Side-chain swaps in a minibinder against the receptor kinase XIAO

The target is the probable inactive leucine-rich repeat receptor kinase XIAO, from Pentapetalae, possibly represented here by a single domain.

Target sequence: MFSGPISRGILALAQLKHLNVSFNQLTAIEVNNYFRSWSPLQVLDAQGNRLHGHLPVKLVNFERLAVINLAYNGLTGRIPMAYGLRLGRPWRILFLDDNFLSGRLPPQFNSSMVRIRGSLANNCLMCPINIPLCRGGQRLALGCISEIDGN

Starting minibinder: MSFADKYNLKLEAEGYSDEEVKELRSLFSSIANIYASTPGFTAKEFAEDFLDVAEFLLGDDEDRSVRVVELN

Predicted structure:
Amino acid sequence: MFSGPISRGILALAQLKHLNVSFNQLTAIEVNNYFRSWSPLQVLDAQGNRLHGHLPVKLVNFERLAVINLAYNGLTGRIPMAYGLRLGRPWRILFLDDNFLSGRLPPQFNSSMVRIRGSLANNCLMCPINIPLCRGGQRLALGCISEIDGN
Amino acid sequence: MSFADKYNLKLEAEGYSDEEVKELRSLFSSIANIYASTPGFTAKEFAEDFLDVAEFLLGDDEDRSVRVVELN
Repeated sequence: MFSGPISRGILALAQLKHLNVSFNQLTAIEVNNYFRSWSPLQVLDAQGNRLHGHLPVKLVNFERLAVINLAYNGLTGRIPMAYGLRLGRPWRILFLDDNFLSGRLPPQFNSSMVRIRGSLANNCLMCPINIPLCRGGQRLALGCISEIDGN
Repeated sequence: MSFADKYNLKLEAEGYSDEEVKELRSLFSSIANIYASTPGFTAKEFAEDFLDVAEFLLGDDEDRSVRVVELN
């Protein structure tokens, strides 16, 4: 059982291709501000933790990262606009469902030219059902207020 | 239970090095585990998504093949 933040040193390991820390008690993802472009990281699975705060914008710096699963956490705030630039380039699978993300989506999420699988369901997003990742809907407004109670 | 176990799916790879096969098996397991916790995905969607990621990461080469086989 692991707790605390995922340190930026772990994410920068030169031989780490797949990081699966799902269903633990981790509280944050720390990404190096000066990340080197040759990181081999391909899969990040941190589903079902206690991640809170905002999505780490620096995930976009992992040039081989293709599969991201941050579902079932307590993440808040908007989806960074920079995430839109990585859809299909190289992101292939993106699960952000079952968090408390809010606001509007980067425009690339609504593009038929971008192939991306995954889910944005069960957040507090402005997420029209015609956008493929929005399938499954969003939380009722009352469910978005209950995140403030804070566990 | 992984998504692959639920639908009796098997990875078949030809022409890859032993290290690349290990990579493919690891990727297959990782994606199957992720898809197991989210309802609504079909075996076909899993296979397509896995193969898309595998092609991106390992490249596409006519002398090699990888596929997902349903053993039903």

All structures and effects described here come from computational prediction, not from measurement.

1. I34A leaves predicted binding about the same, so the starting design remains the current lead. Ile34, in the binder's second helix, rests against target Asp45, Asn69 and Phe95. Alanine keeps the latter two but no longer reaches Asp45. New contacts, from binder Ser26 to target His18 and binder Ser37 to target Tyr72, may offset the lost bulk.

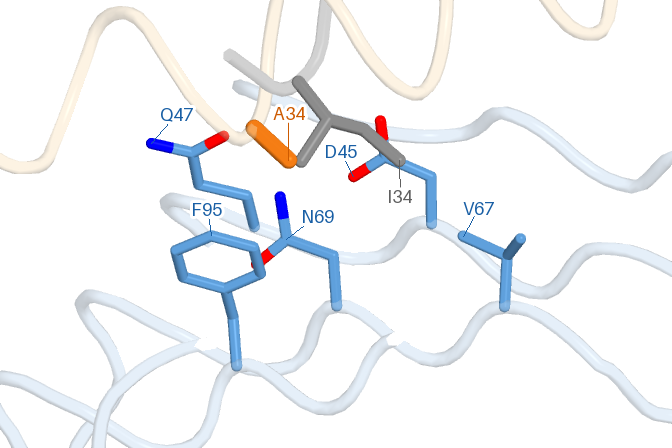
I34A near target Asp45, Asn69 and Phe95, with the old side chain gray, the new one orange and target residues blue. These views use one predicted model apiece and draw its polar contacts as dashes; some don't hold up in repeat predictions, and the text doesn't count them.

2. E23W is expected to hurt and is not kept. Glu23, in the binder's second helix, lies against target Lys17, forms a salt bridge with it and hydrogen-bonds to target Gln42. Tryptophan retains the hydrogen bond and leans on Gln42, but loses Lys17. An aromatic surface appears to be a poor substitute for the charge pair.

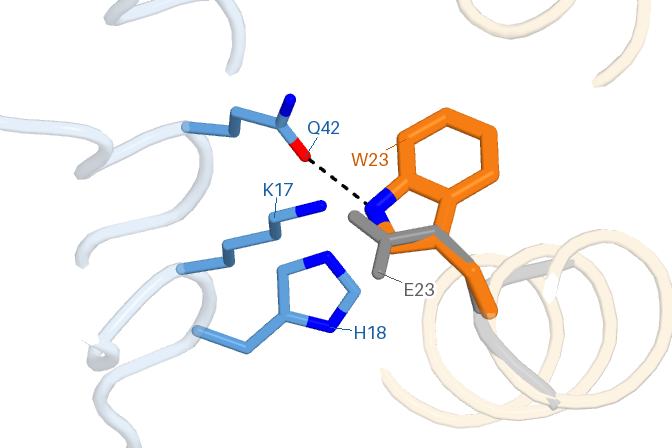
E23W beside target Lys17, His18 and Gln42.

3. With E19S+T38S+F46L, predicted binding is essentially unchanged, and the current lead stands. Binder positions 19 and 46 make no lasting contact with the target before or after. In the loop following the second helix, Ser38 touches target Phe95 as threonine did, suggesting that the methyl group is dispensable. Binder Ser30 also picks up a contact with target Val43.

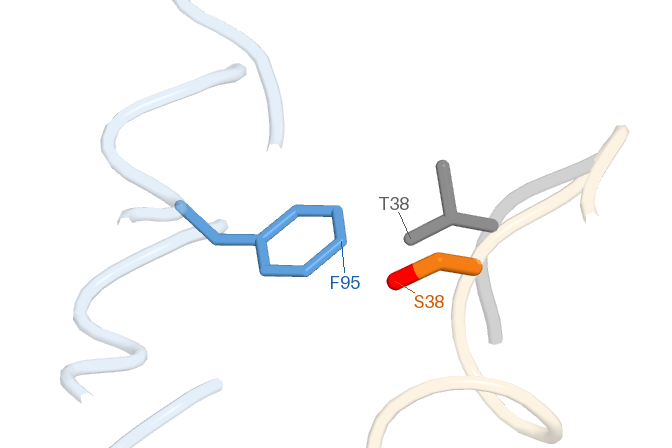
T38S beside target Phe95.

4. E23D+I31P+S37D gives much weaker predicted binding and is discarded. No reliable complex emerges, so any explanation rests on the old contacts. The swaps shorten the acid paired with target Lys17, replace the isoleucine lying on target Val67 and Ile93, and charge the position that hydrogen-bonds to target Gln47. Proline may also disrupt the second helix, but the effects cannot be separated.

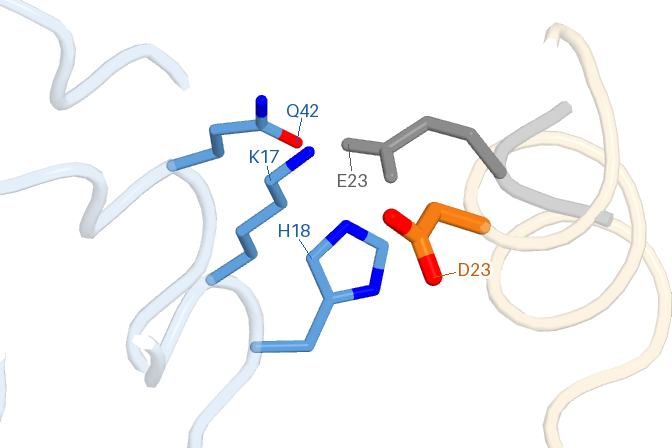
E23D near target Lys17, His18 and Gln42, with the variant laid onto the earlier design's pose.

5. L27I+S37A+L57F is expected to hurt, and the current lead is retained. Binder Ile27 still meets target His18, while Ala37 trades the hydrogen bond to target Gln47 for contact with target Phe23. In the third helix, Phe57 spreads over target Gln42, Arg64 and Ala66, but the backbone hydrogen bond to Arg64 disappears. The added packing may not repay the lost polar interactions.

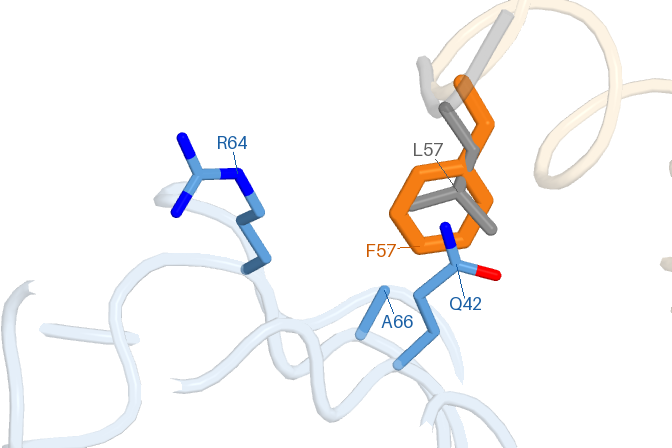
L57F among target Gln42, Arg64 and Ala66.

6. Predicted binding is weaker for E23V+S26H+F56L, which is set aside. Its placement on the target is uncertain. Valine cannot form the salt bridge to target Lys17, histidine adds bulk beside target His18, and leucine replaces the binder ring that covers target Ala66, Pro90 and Arg92. Any of these could contribute.

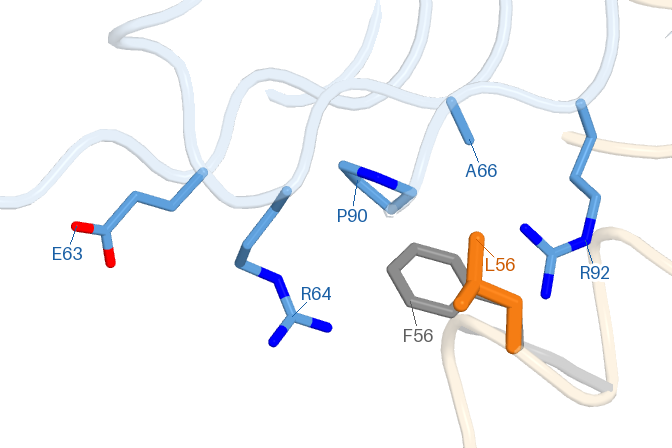
F56L near target Arg64, Ala66, Pro90 and Arg92.

7. E23R+Y35K+E48S is expected to hurt and is dropped. The binding arrangement is unresolved, but the variant removes the acids that pair with target Lys17 and Arg117, placing a like charge opposite the former. It also puts lysine where binder Tyr35 lies on target Ile93 and Phe95. Poorer charge matching and lost hydrophobic contact are both plausible causes.

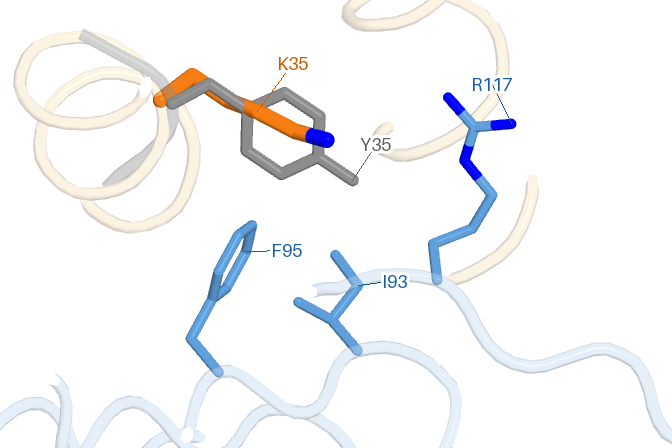
Y35K near target Ile93, Phe95 and Arg117.

8. Y35P weakens predicted binding and is not adopted. The model finds no dependable placement for it. Proline removes the aromatic ring from target Ile93 and Phe95 and lacks the backbone amide hydrogen used in helical bonding. Even this single swap therefore cannot distinguish lost packing from distortion of the binder's second helix.

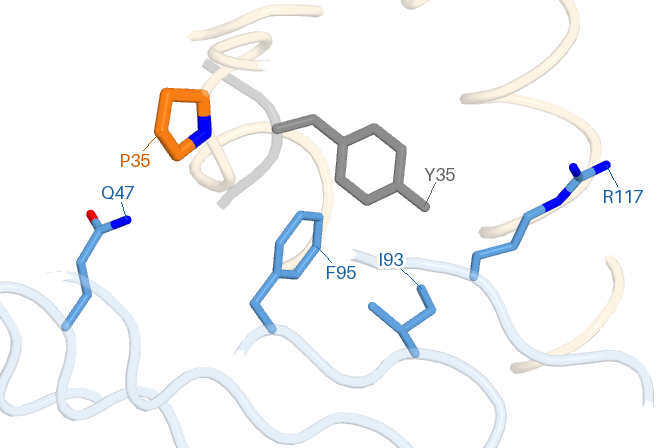
Y35P near target Ile93 and Phe95, with the variant laid onto the earlier design's pose.

9. E23R+S26P+T38V is expected to hurt severely, leaving the current lead in place. No trustworthy complex is available to inspect. Arginine may repel target Lys17, and proline replaces the serine that hydrogen-bonds to target His18 while probably straining the helix. Valine resembles threonine in size, though its effect beside target Phe95 is not isolated.

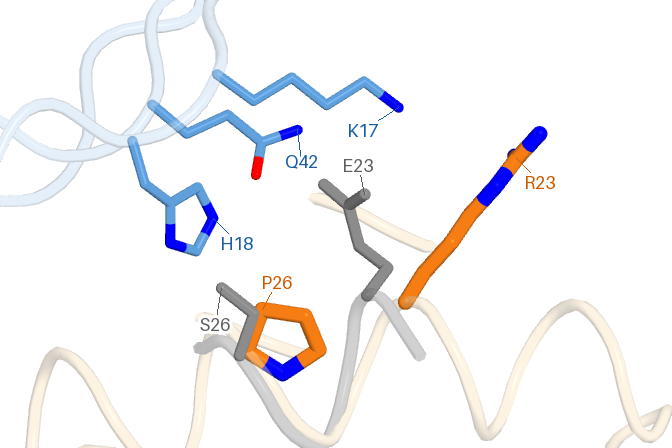
E23R+S26P near target Lys17, His18 and Gln42.

10. For E23F+I34L+D49Y, predicted binding is far weaker, and the variant is rejected. Its position on the target is poorly defined. Aromatic rings replace binder Glu23, which pairs with target Lys17, and Asp49, which reaches from the third helix to target Arg115 and Arg117. Losing these salt bridges is a likely cost, although leucine could also fit differently against target Asn69 and Phe95.

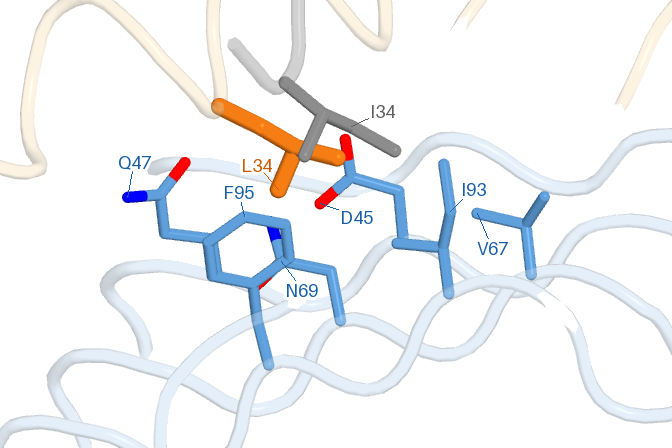
I34L near target Asp45, Asn69 and Phe95.

11. L27E+D49Y+D52W is expected to hurt greatly and is not carried forward. No firm binding arrangement is predicted. Glutamate puts a charge where binder Leu27 rests on target His18, and large rings replace the aspartates that engage target Arg92, Arg115 and Arg117. Crowding and lost charge pairing are possible explanations.

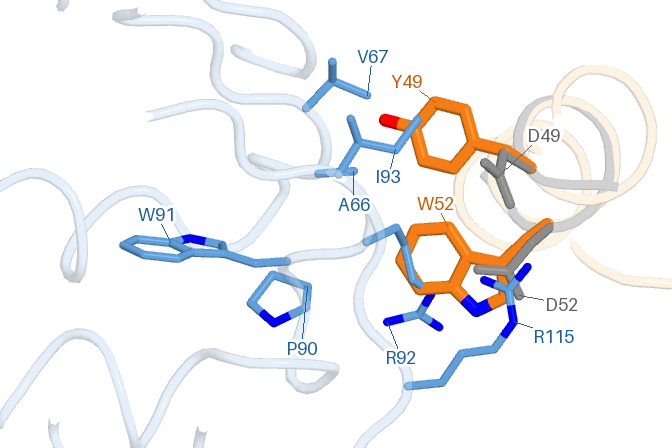
D52W+D49Y near target Arg92, Ile93 and Arg115, with the variant laid onto the earlier design's pose.

12. S26A is expected to help, and this variant becomes the current lead. Ser26, in the binder's second helix, hydrogen-bonds to target His18, whereas alanine only grazes it. The contacts do not explain the gain. Alanine's stronger helix preference may matter, which would be consistent with the poorer variants carrying histidine or proline here.

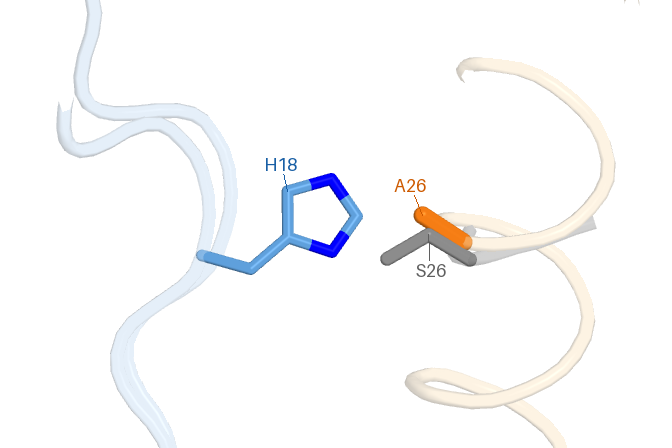
S26A beside target His18.

13. Adding D52S strengthens predicted binding, and the swap is kept. In the current lead, Asp52 of the third helix makes only marginal contact with target Arg92, despite its salt bridges in the starting design. Serine hydrogen-bonds to Arg92. Binder Phe41, Asp49 and Phe56 also gain contacts with target Arg117, Ile93 and Arg64, respectively, suggesting that a small polar residue lets this face settle closer.

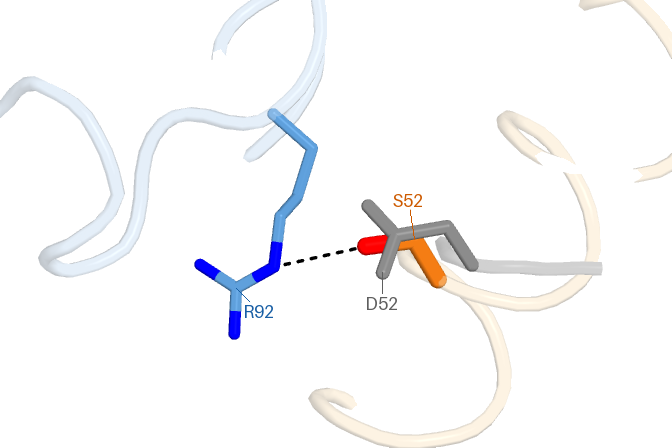
D52S beside target Arg92.

14. L11I+A32G+T38K is expected to help, and all three swaps enter the current lead. Binder positions 11 and 32 have no persistent target contact in either form. Lys38 preserves threonine's contact with target Phe95 while adding hydrogen bonds to target Gln47 and Asn69 and a salt bridge to target Asp97. Meanwhile, binder Glu45 loses its pairing with target Arg117. The long reach of lysine plausibly explains the gain, but it is not tested alone.

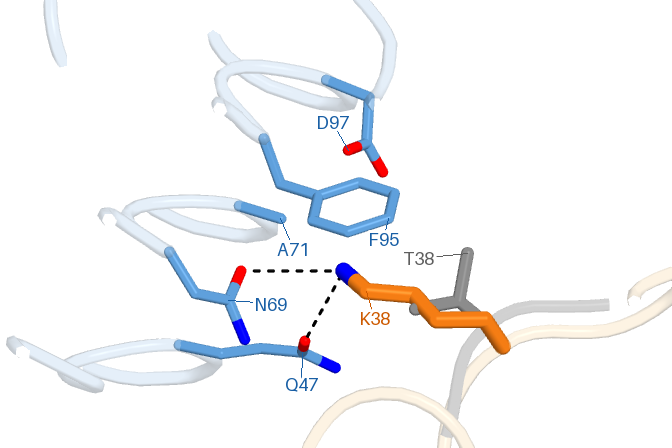
T38K among target Gln47, Asn69, Phe95 and Asp97.

15. Predicted binding is stronger with Y7M+F41L+E45N, which becomes the current lead. Position 7, in the binder's first helix, has no sustained target contact either way. In the loop, Leu41 only brushes target Phe95 and Arg117, on which phenylalanine rested. In the third helix, Asn45 sits against Arg117, which glutamate scarcely reached. This exchange of contacts does not clearly account for the improvement.

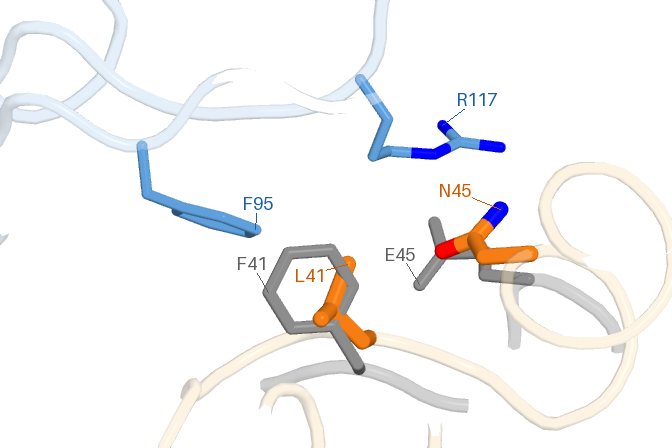
F41L+E45N near target Phe95 and Arg117.

16. E70Q makes no appreciable difference to predicted binding and is not retained. The position lies in the binder's second strand, where neither glutamate nor glutamine holds any contact with the target. Removing a charge so far from the interface seems to matter little.

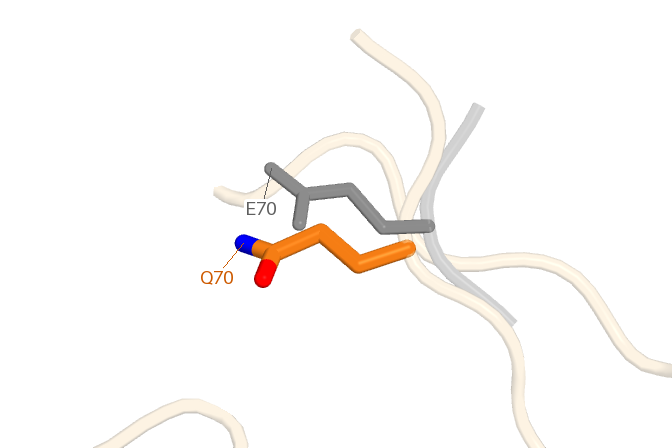
E70Q, with no target residue close enough to be drawn.

17. D49Y is expected to hurt, so the current lead stays. Binder Asp49 lies against target Ile93 and Arg117 and forms a salt bridge with the latter. Tyrosine keeps only the packing on Arg117. Binder Lys38 also loses its hydrogen bond to target Asn69, and binder Asn45 its contact with Arg117. This suggests that a compact acid suits the site, in line with both earlier variants containing D49Y.

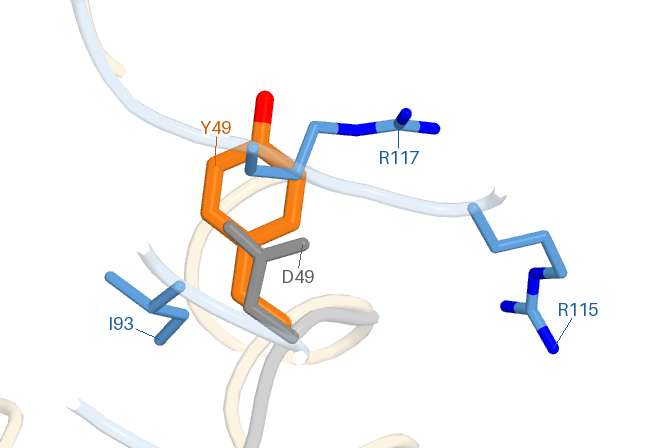
D49Y near target Ile93, Arg115 and Arg117.

The best design overall is variant 15, carrying Y7M+L11I+S26A+A32G+T38K+F41L+E45N+D52S. Its predicted binding is much stronger than that of the starting design, and its interface is modelled with confidence.

Final minibinder: MSFADKMNLKIEAEGYSDEEVKELRALFSSIGNIYASKPGLTAKNFAEDFLSVAEFLLGDDEDRSVRVVELN

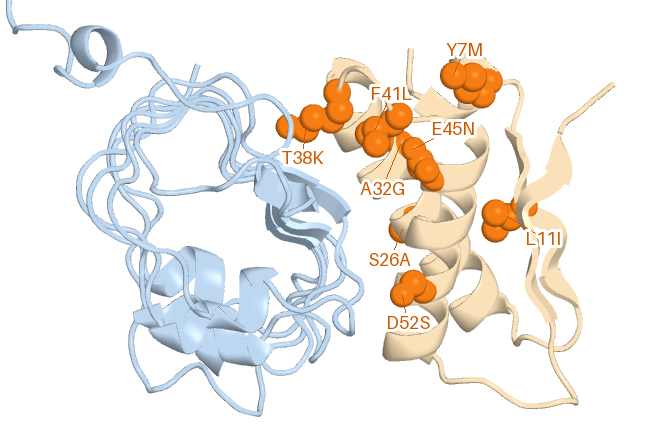
The whole final complex, with the target pale blue, the binder pale orange and side chains that differ from the start shown as orange spheres.

Against this target, the predictions favor a hydrophobic center bordered by well-placed polar groups. Binder Ile31, Ile34, Tyr35 and Val53 cover the strand surface around target Val67, Ile93 and Phe95, although position 34 tolerates alanine. Binder Leu27 rests on target His18, while Phe56 and Leu57 extend the packing onto the loops around target Arg64 and Arg92.

At the edges, the predictions favor acids at binder position 23, facing target Lys17, and position 49, facing target Arg117, which binder Glu48 also engages. Small residues are preferred at binder positions 26 and 52: alanine beside target His18, and serine hydrogen-bonded to target Arg92. Binder Ser37 and Lys38 supply hydrogen bonds around target Gln47 and Asn69, though the support for lysine comes from a combined variant. The predictions disfavor proline in the second helix and aromatic replacements for the acids at 23 and 49.